# Minibinder against sarcosine oxidase subunit gamma: substitution log

The target was the gamma subunit of sarcosine oxidase from an alphaproteobacterium, possibly a single domain of it. The binder was a 91-residue helical minibinder.

Target sequence: MTHTIATSPAGLLFGTQGVQISRMPPKARLSLRSRNANLMALSKAIGIPVPTKIGACDTKGGTEILCLGPDEWLVLSDVSDHIAEACEKLYASVPHSLVDISHREVTFNISGPQATELLTLGWPRDPASLRVGEGRRTVFDSATVVLWRDAENAYRMDVWNSFADHLFQFLQHGCRELAAQAY

Starting binder sequence: ERERLEREKEAYERAYRFLEEYLEEAARGEVSDEEAMEMVRALMEVMREIARRMVALADEDDELEVEWAEDTLEEVEAVVEWLDRKLARLR

In silico complex, binder last:
Amino acid sequence: MTHTIATSPAGLLFGTQGVQISRMPPKARLSLRSRNANLMALSKAIGIPVPTKIGACDTKGGTEILCLGPDEWLVLSDVSDHIAEACEKLYASVPHSLVDISHREVTFNISGPQATELLTLGWPRDPASLRVGEGRRTVFDSATVVLWRDAENAYRMDVWNSFADHLFQFLQHGCRELAAQAY
Amino acid sequence: ERERLEREKEAYERAYRFLEEYLEEAARGEVSDEEAMEMVRALMEVMREIARRMVALADEDDELEVEWAEDTLEEVEAVVEWLDRKLARLR
């Protein structure tokens, strides 16, 4: 039997004393796009105020939202079907696009005292550019990811299924290199 | 011009989608790592020029637009510099 990371169960995938890498439980994901200046109705339909600062992330009632840009957000929710129904009713008055992308991605949790150092091996941006509580669409080792910084040394990384094995192997190798330096 | 900025944003998005599609294809093992990095670098050069124009066109009174355009340019510049270093090591 062959396994890929995209089909593996949630839980710990690999760890050293410095970094733990886990696969997060699946969660529904919606890509929201809207050029409408009035986001009040969309905020009500989603159940959480739509943030208007890049990288801003907020959580309410089982729903999490991230501002990726001036007209793009990522919504993670346990009630995504209800959100989709509510937003559909708004289309004529509040033009928008809401696309379910749940099946395209897996999420890694990357945490530990060396987590930030590990990420610098493949992440071109300065880690200080992503503050705790923020998220960002960014490039990691020639793949596009969404990266959240949940704590100083704890990250979530959304990865397309097609990149998941490659990026896991990259992260695993990095963990081993950092552990070897611990002497 | 808001119309000019919107056209540049759309061009950036098209280039980004092309990059994503290319990388997914490359991940299937049909191109070498060096070939993939050179294509990504070439696409990032196109995207860097678009991002520079977006920064120039952003309405200074719209803080979100300015912040987004500047952050986008910083991202692309960082990726280009990173790829240049990696490609230089292959020589």

All structures and outcomes here were computed; any change in binding is a prediction, not a measurement.

## The site

Two binder helices covered the site. On helix 1, Glu6 and Glu13 formed salt bridges with target Arg35 and Arg33, Tyr16 lay against target Arg137 and Thr144, and Glu20, Leu23 and Glu24 covered a patch including target Trp160, Ser162 and Phe163. On helix 3, Leu64, Glu67 and Trp68 met the target loop at Thr52, Lys53 and Ile54. Further along, Asp71, Glu74 and Glu75 faced target Arg125, and Ala78, Val79 and Trp82 sat over target Pro124 and its neighbours.

Each mutant below carried one substitution in the working design, which at first was the starting binder.

## Glu67 to Pro

Quick pass on Glu67 to Pro: it seemed to hurt predicted binding badly. Glu67, on helix 3, had formed a salt bridge with target Lys53; Pro67 had no steady target contact. The modelled binder also shifted on the target, and helix 1 lost its salt bridges to target Arg33 and Arg35. Proline fits poorly inside a helix, which probably contributed. The working design stayed as it was.

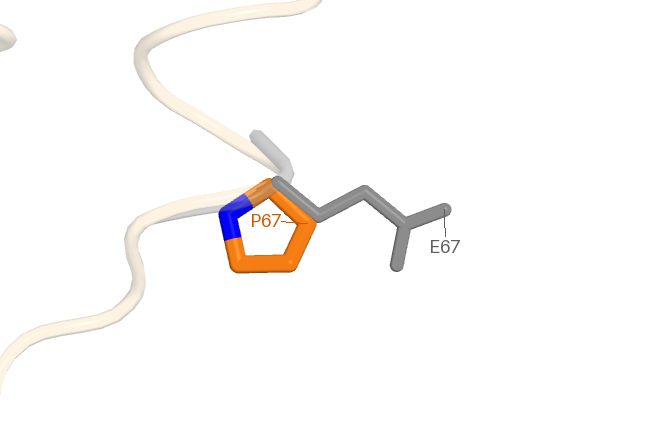
Glu67 to Pro, with the old side chain in gray and the new one in orange; no target residue, which would be blue, is close enough to be drawn. Each close-up shows one of several predicted models, with close polar atoms joined by dashes; only those that persist from model to model count as bonds in the text.

## Glu24 to Leu

Consequence of Glu24 to Leu: predicted binding was preserved, at about the same level. On helix 1, Glu24 had packed against target Trp160 and Ser162 and hydrogen-bonded to Ser162. Leu24 gave up that bond but lay against the rings of target Trp160 and Phe163. Greasy contact may have made up for the lost polar one. The substitution was not carried forward.

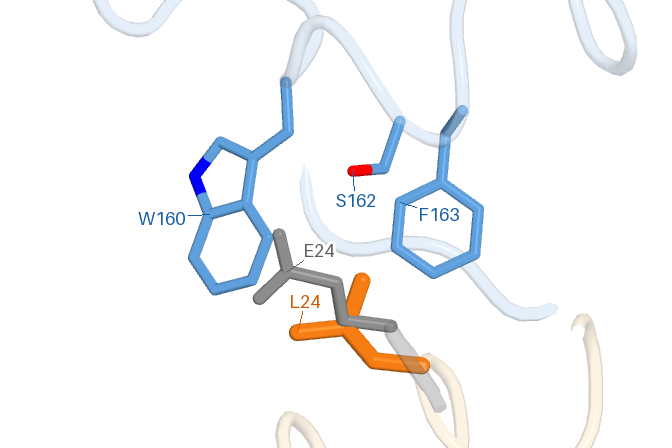
Glu24 to Leu, beside target Trp160, Ser162 and Phe163.

## Glu67 to Ile

With Glu67 to Ile applied, binding to the target was presumably much reduced. This was the helix 3 position facing target Lys53 again, now with a side chain that suits a helix better than proline does. Ile67 made no steady contact, and the salt bridge was gone. An uncharged side chain cannot pair with lysine, a likely part of the loss. Elsewhere, Glu24 lost its hydrogen bond to target Ser162 and Ala78 its contact with target Arg125. The working design was unchanged.

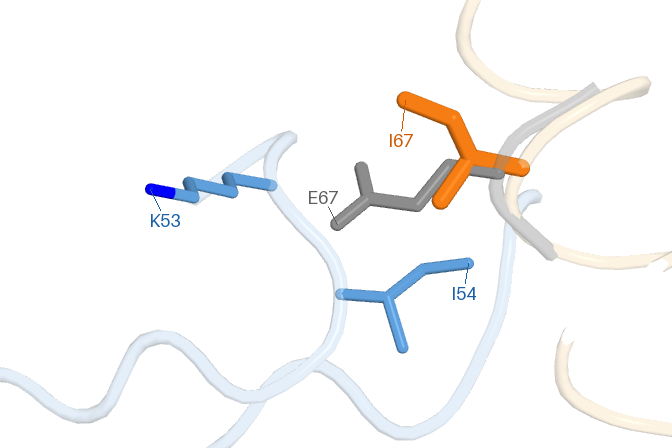
Glu67 to Ile, with target Lys53 and Ile54.

## Glu6 to Lys

One would expect the Glu6 to Lys mutant to bind the target about as tightly as the working design. Glu6, near the start of helix 1, had paired with target Arg35. Lys6 carried the same charge as that arginine and made no steady contact. The prediction suggests this salt bridge added little, though Glu67 also gained contact with target Ile54 in this model. Glu6 was kept.

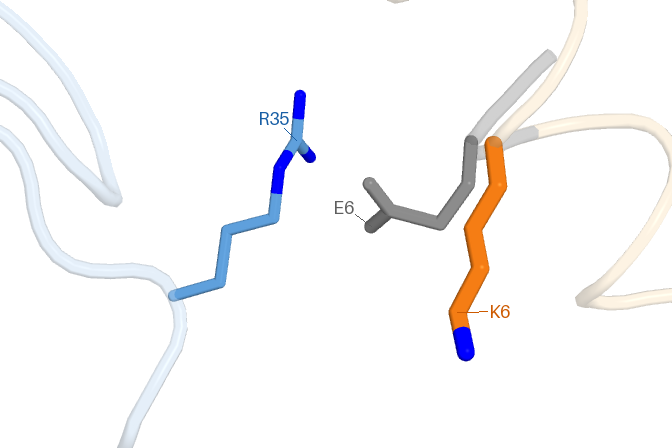
Glu6 to Lys, near target Arg35.

## Glu74 to Asp

Due to Glu74 to Asp, the predicted interaction was essentially undisturbed. Glu74, on helix 3, had packed against target Arg125 and formed a salt bridge with it. Asp74, with the same charge on a shorter side chain, only grazed that arginine. Binder Asp71 and Glu75 also paired with Arg125 in the working design, which may be why the loss mattered little. Glu74 was kept.

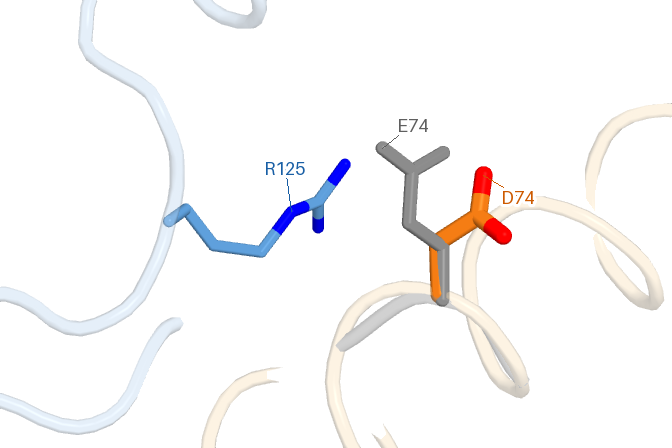
Glu74 to Asp, facing target Arg125.

## Trp82 to Phe

Quick pass on Trp82 to Phe: it seemed to help predicted binding. Trp82, towards the end of helix 3, had packed on target Gly122, Pro124 and Asp141. Phe82 kept the first two contacts and dropped the one with Asp141. A smaller ring may simply fit better here. Leu23 also gained contact with target Ala143, and Glu67 with target Ile54. The substitution was carried forward, so the working design now had Phe82.

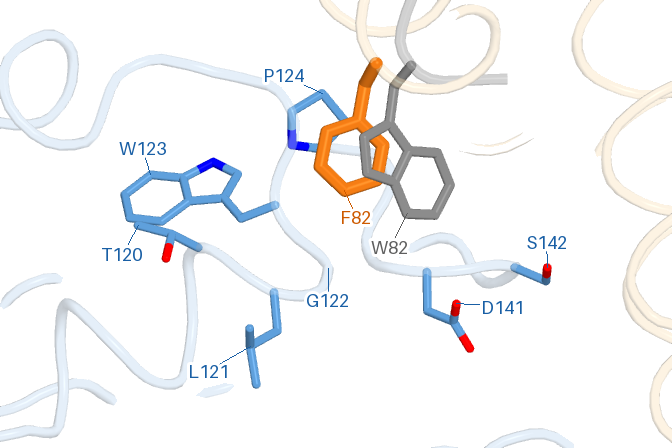
Trp82 to Phe, among target Thr120, Leu121, Gly122, Trp123, Pro124, Asp141 and Ser142.

## Phe18 to Arg

Consequence of Phe18 to Arg: predicted binding was strengthened. Position 18 is on helix 1, but neither the phenylalanine nor the arginine made steady contact with the target. The contacts therefore do not explain the gain. The substitution exchanged a large greasy side chain for a charged one, but how that helped remains open. It was carried forward, giving a working design with Arg18 and Phe82.

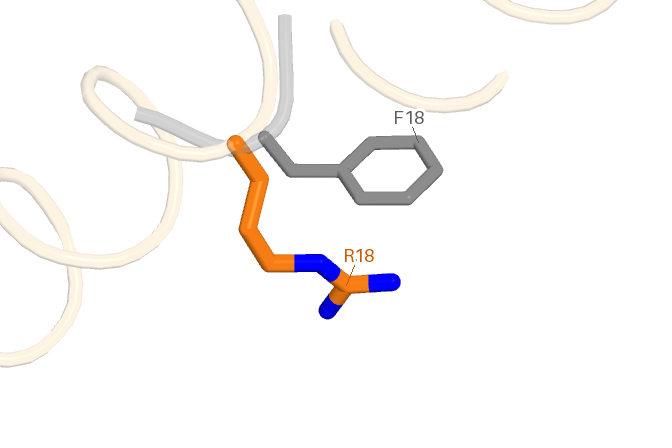
Phe18 to Arg, with no target residue close enough to be drawn.

## Phe82 to Tyr

With Phe82 to Tyr applied, binding to the target was presumably maintained at about the same level. Phe82 had packed on target Gly122 and Pro124. Tyr82 kept both contacts, touched target Asp141 again and hydrogen-bonded to it. That extra bond brought no clear predicted gain, perhaps because a polar group must give up water to form it. Phe82 stayed.

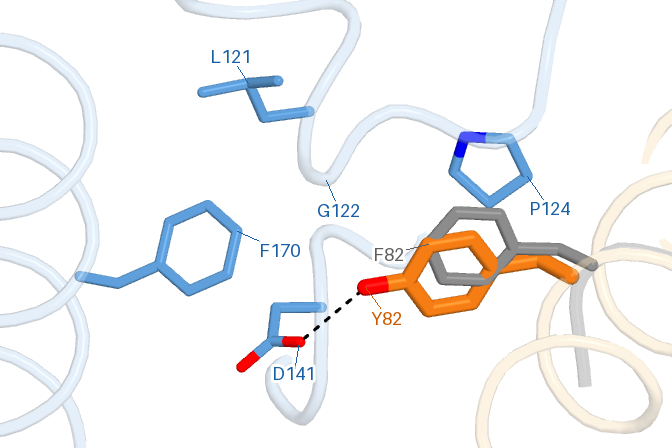
Phe82 to Tyr, with target Leu121, Gly122, Pro124, Asp141 and Phe170.

## Ala78 to Leu

One would expect the Ala78 to Leu mutant to bind the target far more weakly than the working design. Ala78, on helix 3, had sat against target Pro124 and Arg125. Leu78 still touched Arg125 but lost Pro124, and neighbouring Val79 lost Pro124 too. The likely reason is size: the larger side chain appears to have had no room in a close contact. Glu24 also lost its hydrogen bond to target Ser162, while the backbone of binder Asp71 gained one to Arg125. Ala78 was kept.

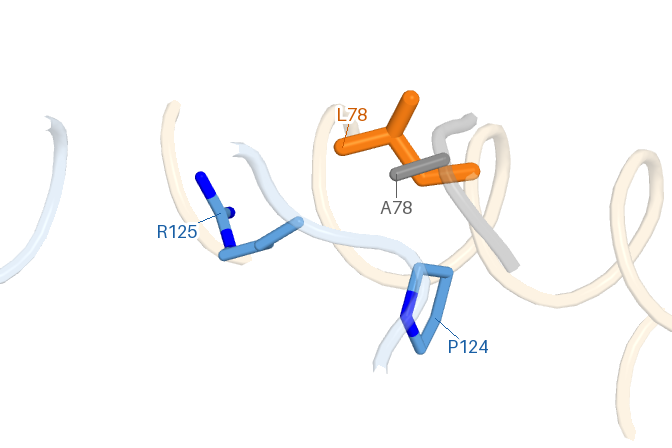
Ala78 to Leu, against target Pro124 and Arg125.

## Ala27 to Val

Due to Ala27 to Val, the predicted interaction was neither clearly reinforced nor undermined. Ala27, on helix 1, had touched target Phe163. Val27 kept that contact and added one with target His166. The slightly larger side chain was evidently tolerated in the model, but the added contact gave no clear advantage. Ala27 was kept.

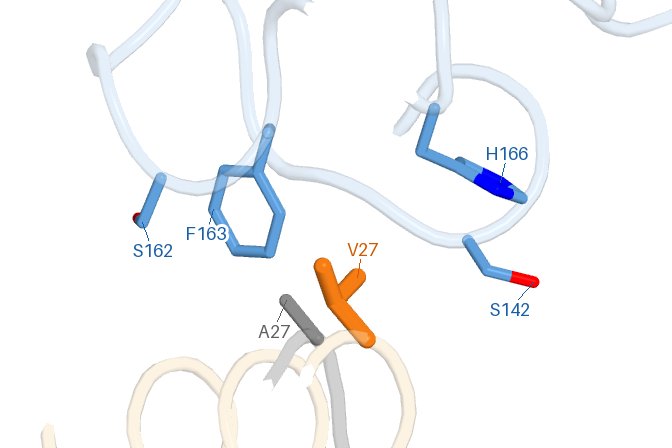
Ala27 to Val, near target Ser142, Ser162, Phe163 and His166.

## Tyr16 to Glu

Quick pass on Tyr16 to Glu: it seemed to hurt predicted binding severely. Tyr16, on helix 1, had packed across target Arg137 and Thr144. Glu16 made no steady contact with either, despite bringing a negative charge near an arginine. Losing the broad aromatic surface probably cost more than the charge could return. Leu23 and Glu24 also lost their contacts with target Ala143 and Trp160. Tyr16 was kept.

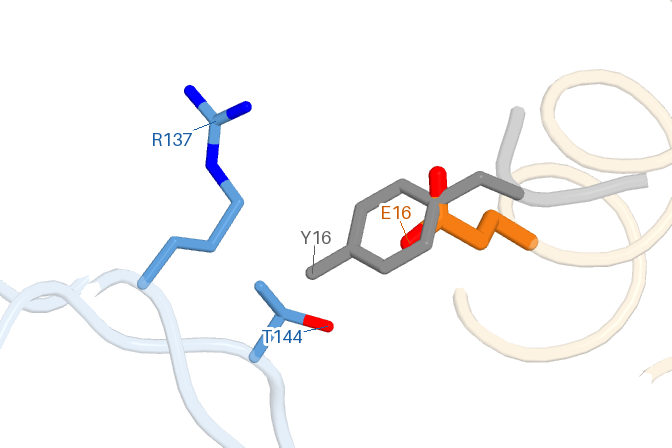
Tyr16 to Glu, with target Arg137 and Thr144.

## Glu24 to Asp

Consequence of Glu24 to Asp: predicted binding was weakened. In the working design Glu24 packed on target Trp160, Ser162 and Phe163 and hydrogen-bonded to Ser162. Asp24 kept the hydrogen bond but lost the packing. Its shorter side chain probably could not cover the rings. Leu24, tried earlier, had kept contact with both rings without the hydrogen bond and had held its level. Glu24 was kept.

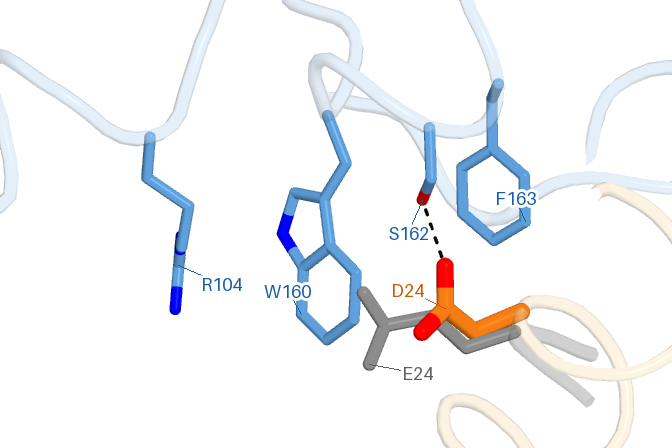
Glu24 to Asp, near target Arg104, Trp160, Ser162 and Phe163.

## Leu23 to Gln

With Leu23 to Gln applied, binding to the target was presumably much reduced. Leu23, on helix 1, had packed on target Ser142, Ala143 and Phe163. Gln23 still touched all three and added hydrogen bonds to Thr144 and to the backbone of Ser142 and Thr144. Even so, the prediction fell sharply. A likely reason is the cost of placing a polar side chain where a greasy one had been buried. Glu24 also lost its contact with Phe163. Leu23 was kept.

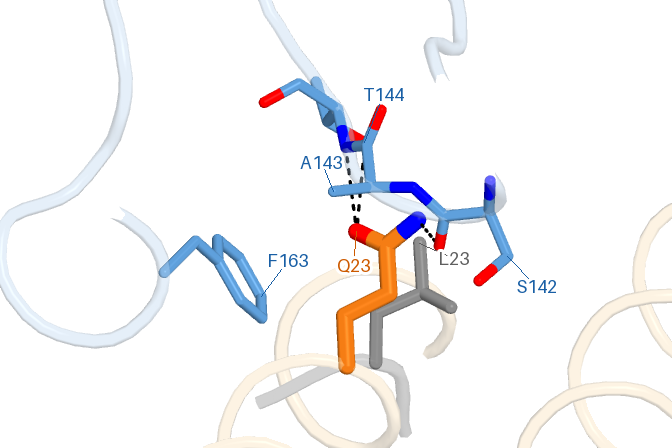
Leu23 to Gln, with target Ser142, Ala143, Thr144 and Phe163.

## Ala27 to Asn

One would expect the Ala27 to Asn mutant to bind the target just about as tightly as the working design. Asn27 kept the contact with target Phe163 and added a hydrogen bond to the backbone of target Ser162. As with Val27, an extra contact at this helix 1 position brought no clear predicted gain. Ala27 was kept.

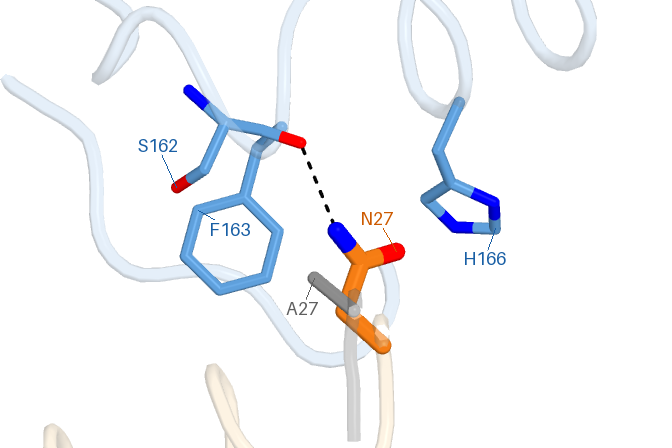
Ala27 to Asn, with target Ser162, Phe163 and His166.

## Glu67 to Met

Due to Glu67 to Met, the predicted interaction was strongly undermined. In the working design Glu67 packed on target Ile54 and hydrogen-bonded to its backbone. Met67 held no steady contact, and nearby Leu64 lost target Thr52 and Lys53. Methionine is flexible and similar in length to glutamate, so the missing polar, charged group is the likelier cause. Glu67 was kept.

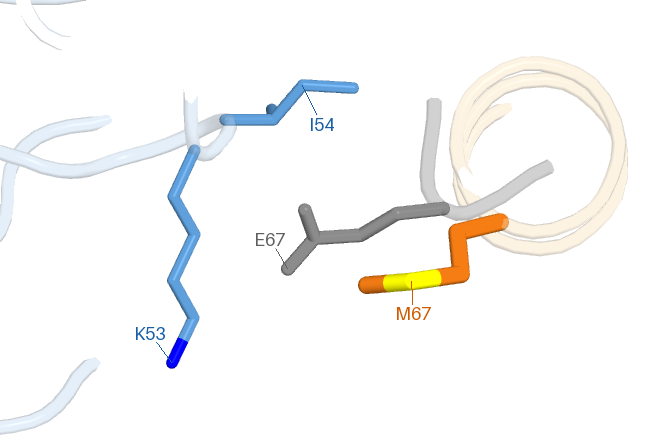
Glu67 to Met, near target Lys53 and Ile54.

## Glu20 to Lys

Quick pass on Glu20 to Lys: it seemed to hurt predicted binding greatly. Glu20, on helix 1, had lain against target Trp160, and Lys20 did so too. Tyr16 even gained a hydrogen bond to target Thr144, while Leu23 lost Ala143 and Glu24 lost Trp160. Reversing the charge on a binder that faces several target arginines is a plausible cause. Glu20 was kept.

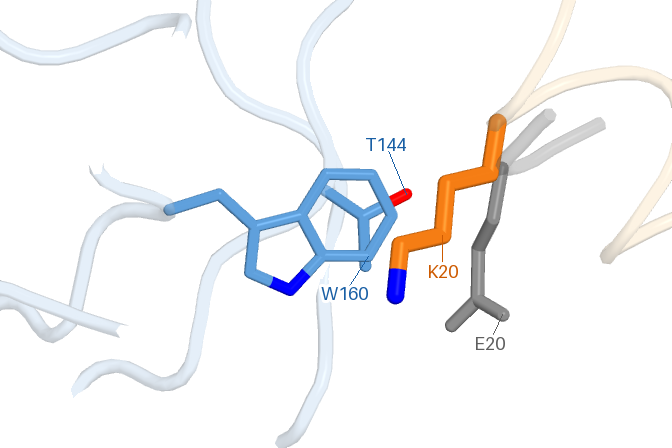
Glu20 to Lys, with target Thr144 and Trp160.

## Glu13 to Gln

Consequence of Glu13 to Gln: predicted binding was weakened by a wide margin. In the working design Glu13, on helix 1, sat close to target Asp71, a like charge that might look like a flaw. Gln13 removed that clash but only brushed target Arg33. Glu67 regained its salt bridge with target Lys53, without rescuing the prediction. Losing a negative charge near Arg33 and Arg35 may have outweighed the relief at Asp71. Glu13 was kept.

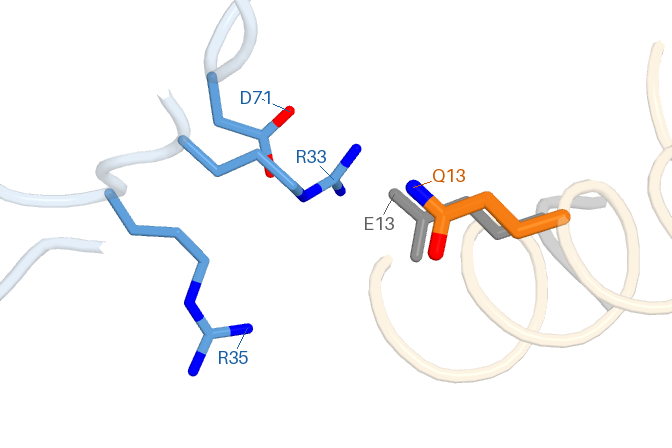
Glu13 to Gln, near target Arg33, Arg35 and Asp71.

## The overall best

The best design was the working design with Phe82 and Arg18, predicted to bind better than the starting binder. Its modelled interface was confident.

Best binder sequence: ERERLEREKEAYERAYRRLEEYLEEAARGEVSDEEAMEMVRALMEVMREIARRMVALADEDDELEVEWAEDTLEEVEAVVEFLDRKLARLR

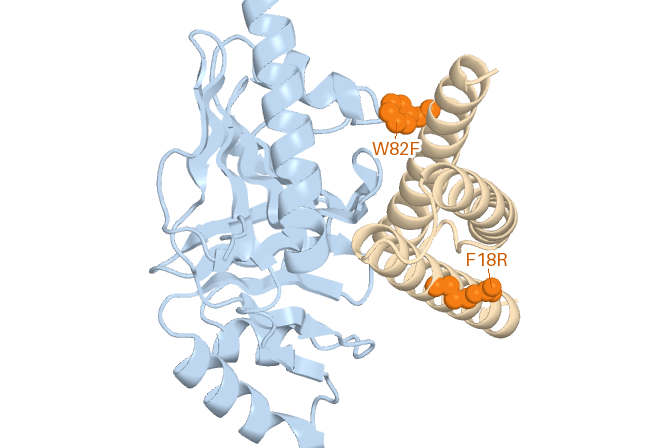
The whole complex, with the target in pale blue, the binder in pale orange and the side chains that differ from the start, Arg18 and Phe82, as orange spheres.

## What this target wants from a binder

The predictions favored acidic side chains facing the basic parts of the site, though not equally everywhere. Glu67 looked essential: proline, isoleucine and methionine all failed there. Glu13 and Glu20 also appeared to need their negative charge, whereas Glu6 and Glu74 tolerated change.

Around target Trp160 and Phe163, the predictions favored side chains long enough to cover the rings. At position 24 glutamate and leucine did about equally well, and aspartate fell short. Leu23 should stay greasy, and Tyr16 should keep its broad aromatic face; added hydrogen bonds or charge did not replace either.

Over target Pro124, small size counted. Ala78 should not grow to leucine, and at position 82 phenylalanine was preferred to tryptophan, with tyrosine about equal. Ala27 accepted valine or asparagine without benefit. Arginine at position 18 was favored for reasons the contacts do not show.

The things to avoid are proline within helix 3, lost acids at positions 13, 20 and 67, a polar side chain at 23, and extra bulk at 78. A new contact alone was a poor guide: several mutants gained one without any predicted improvement.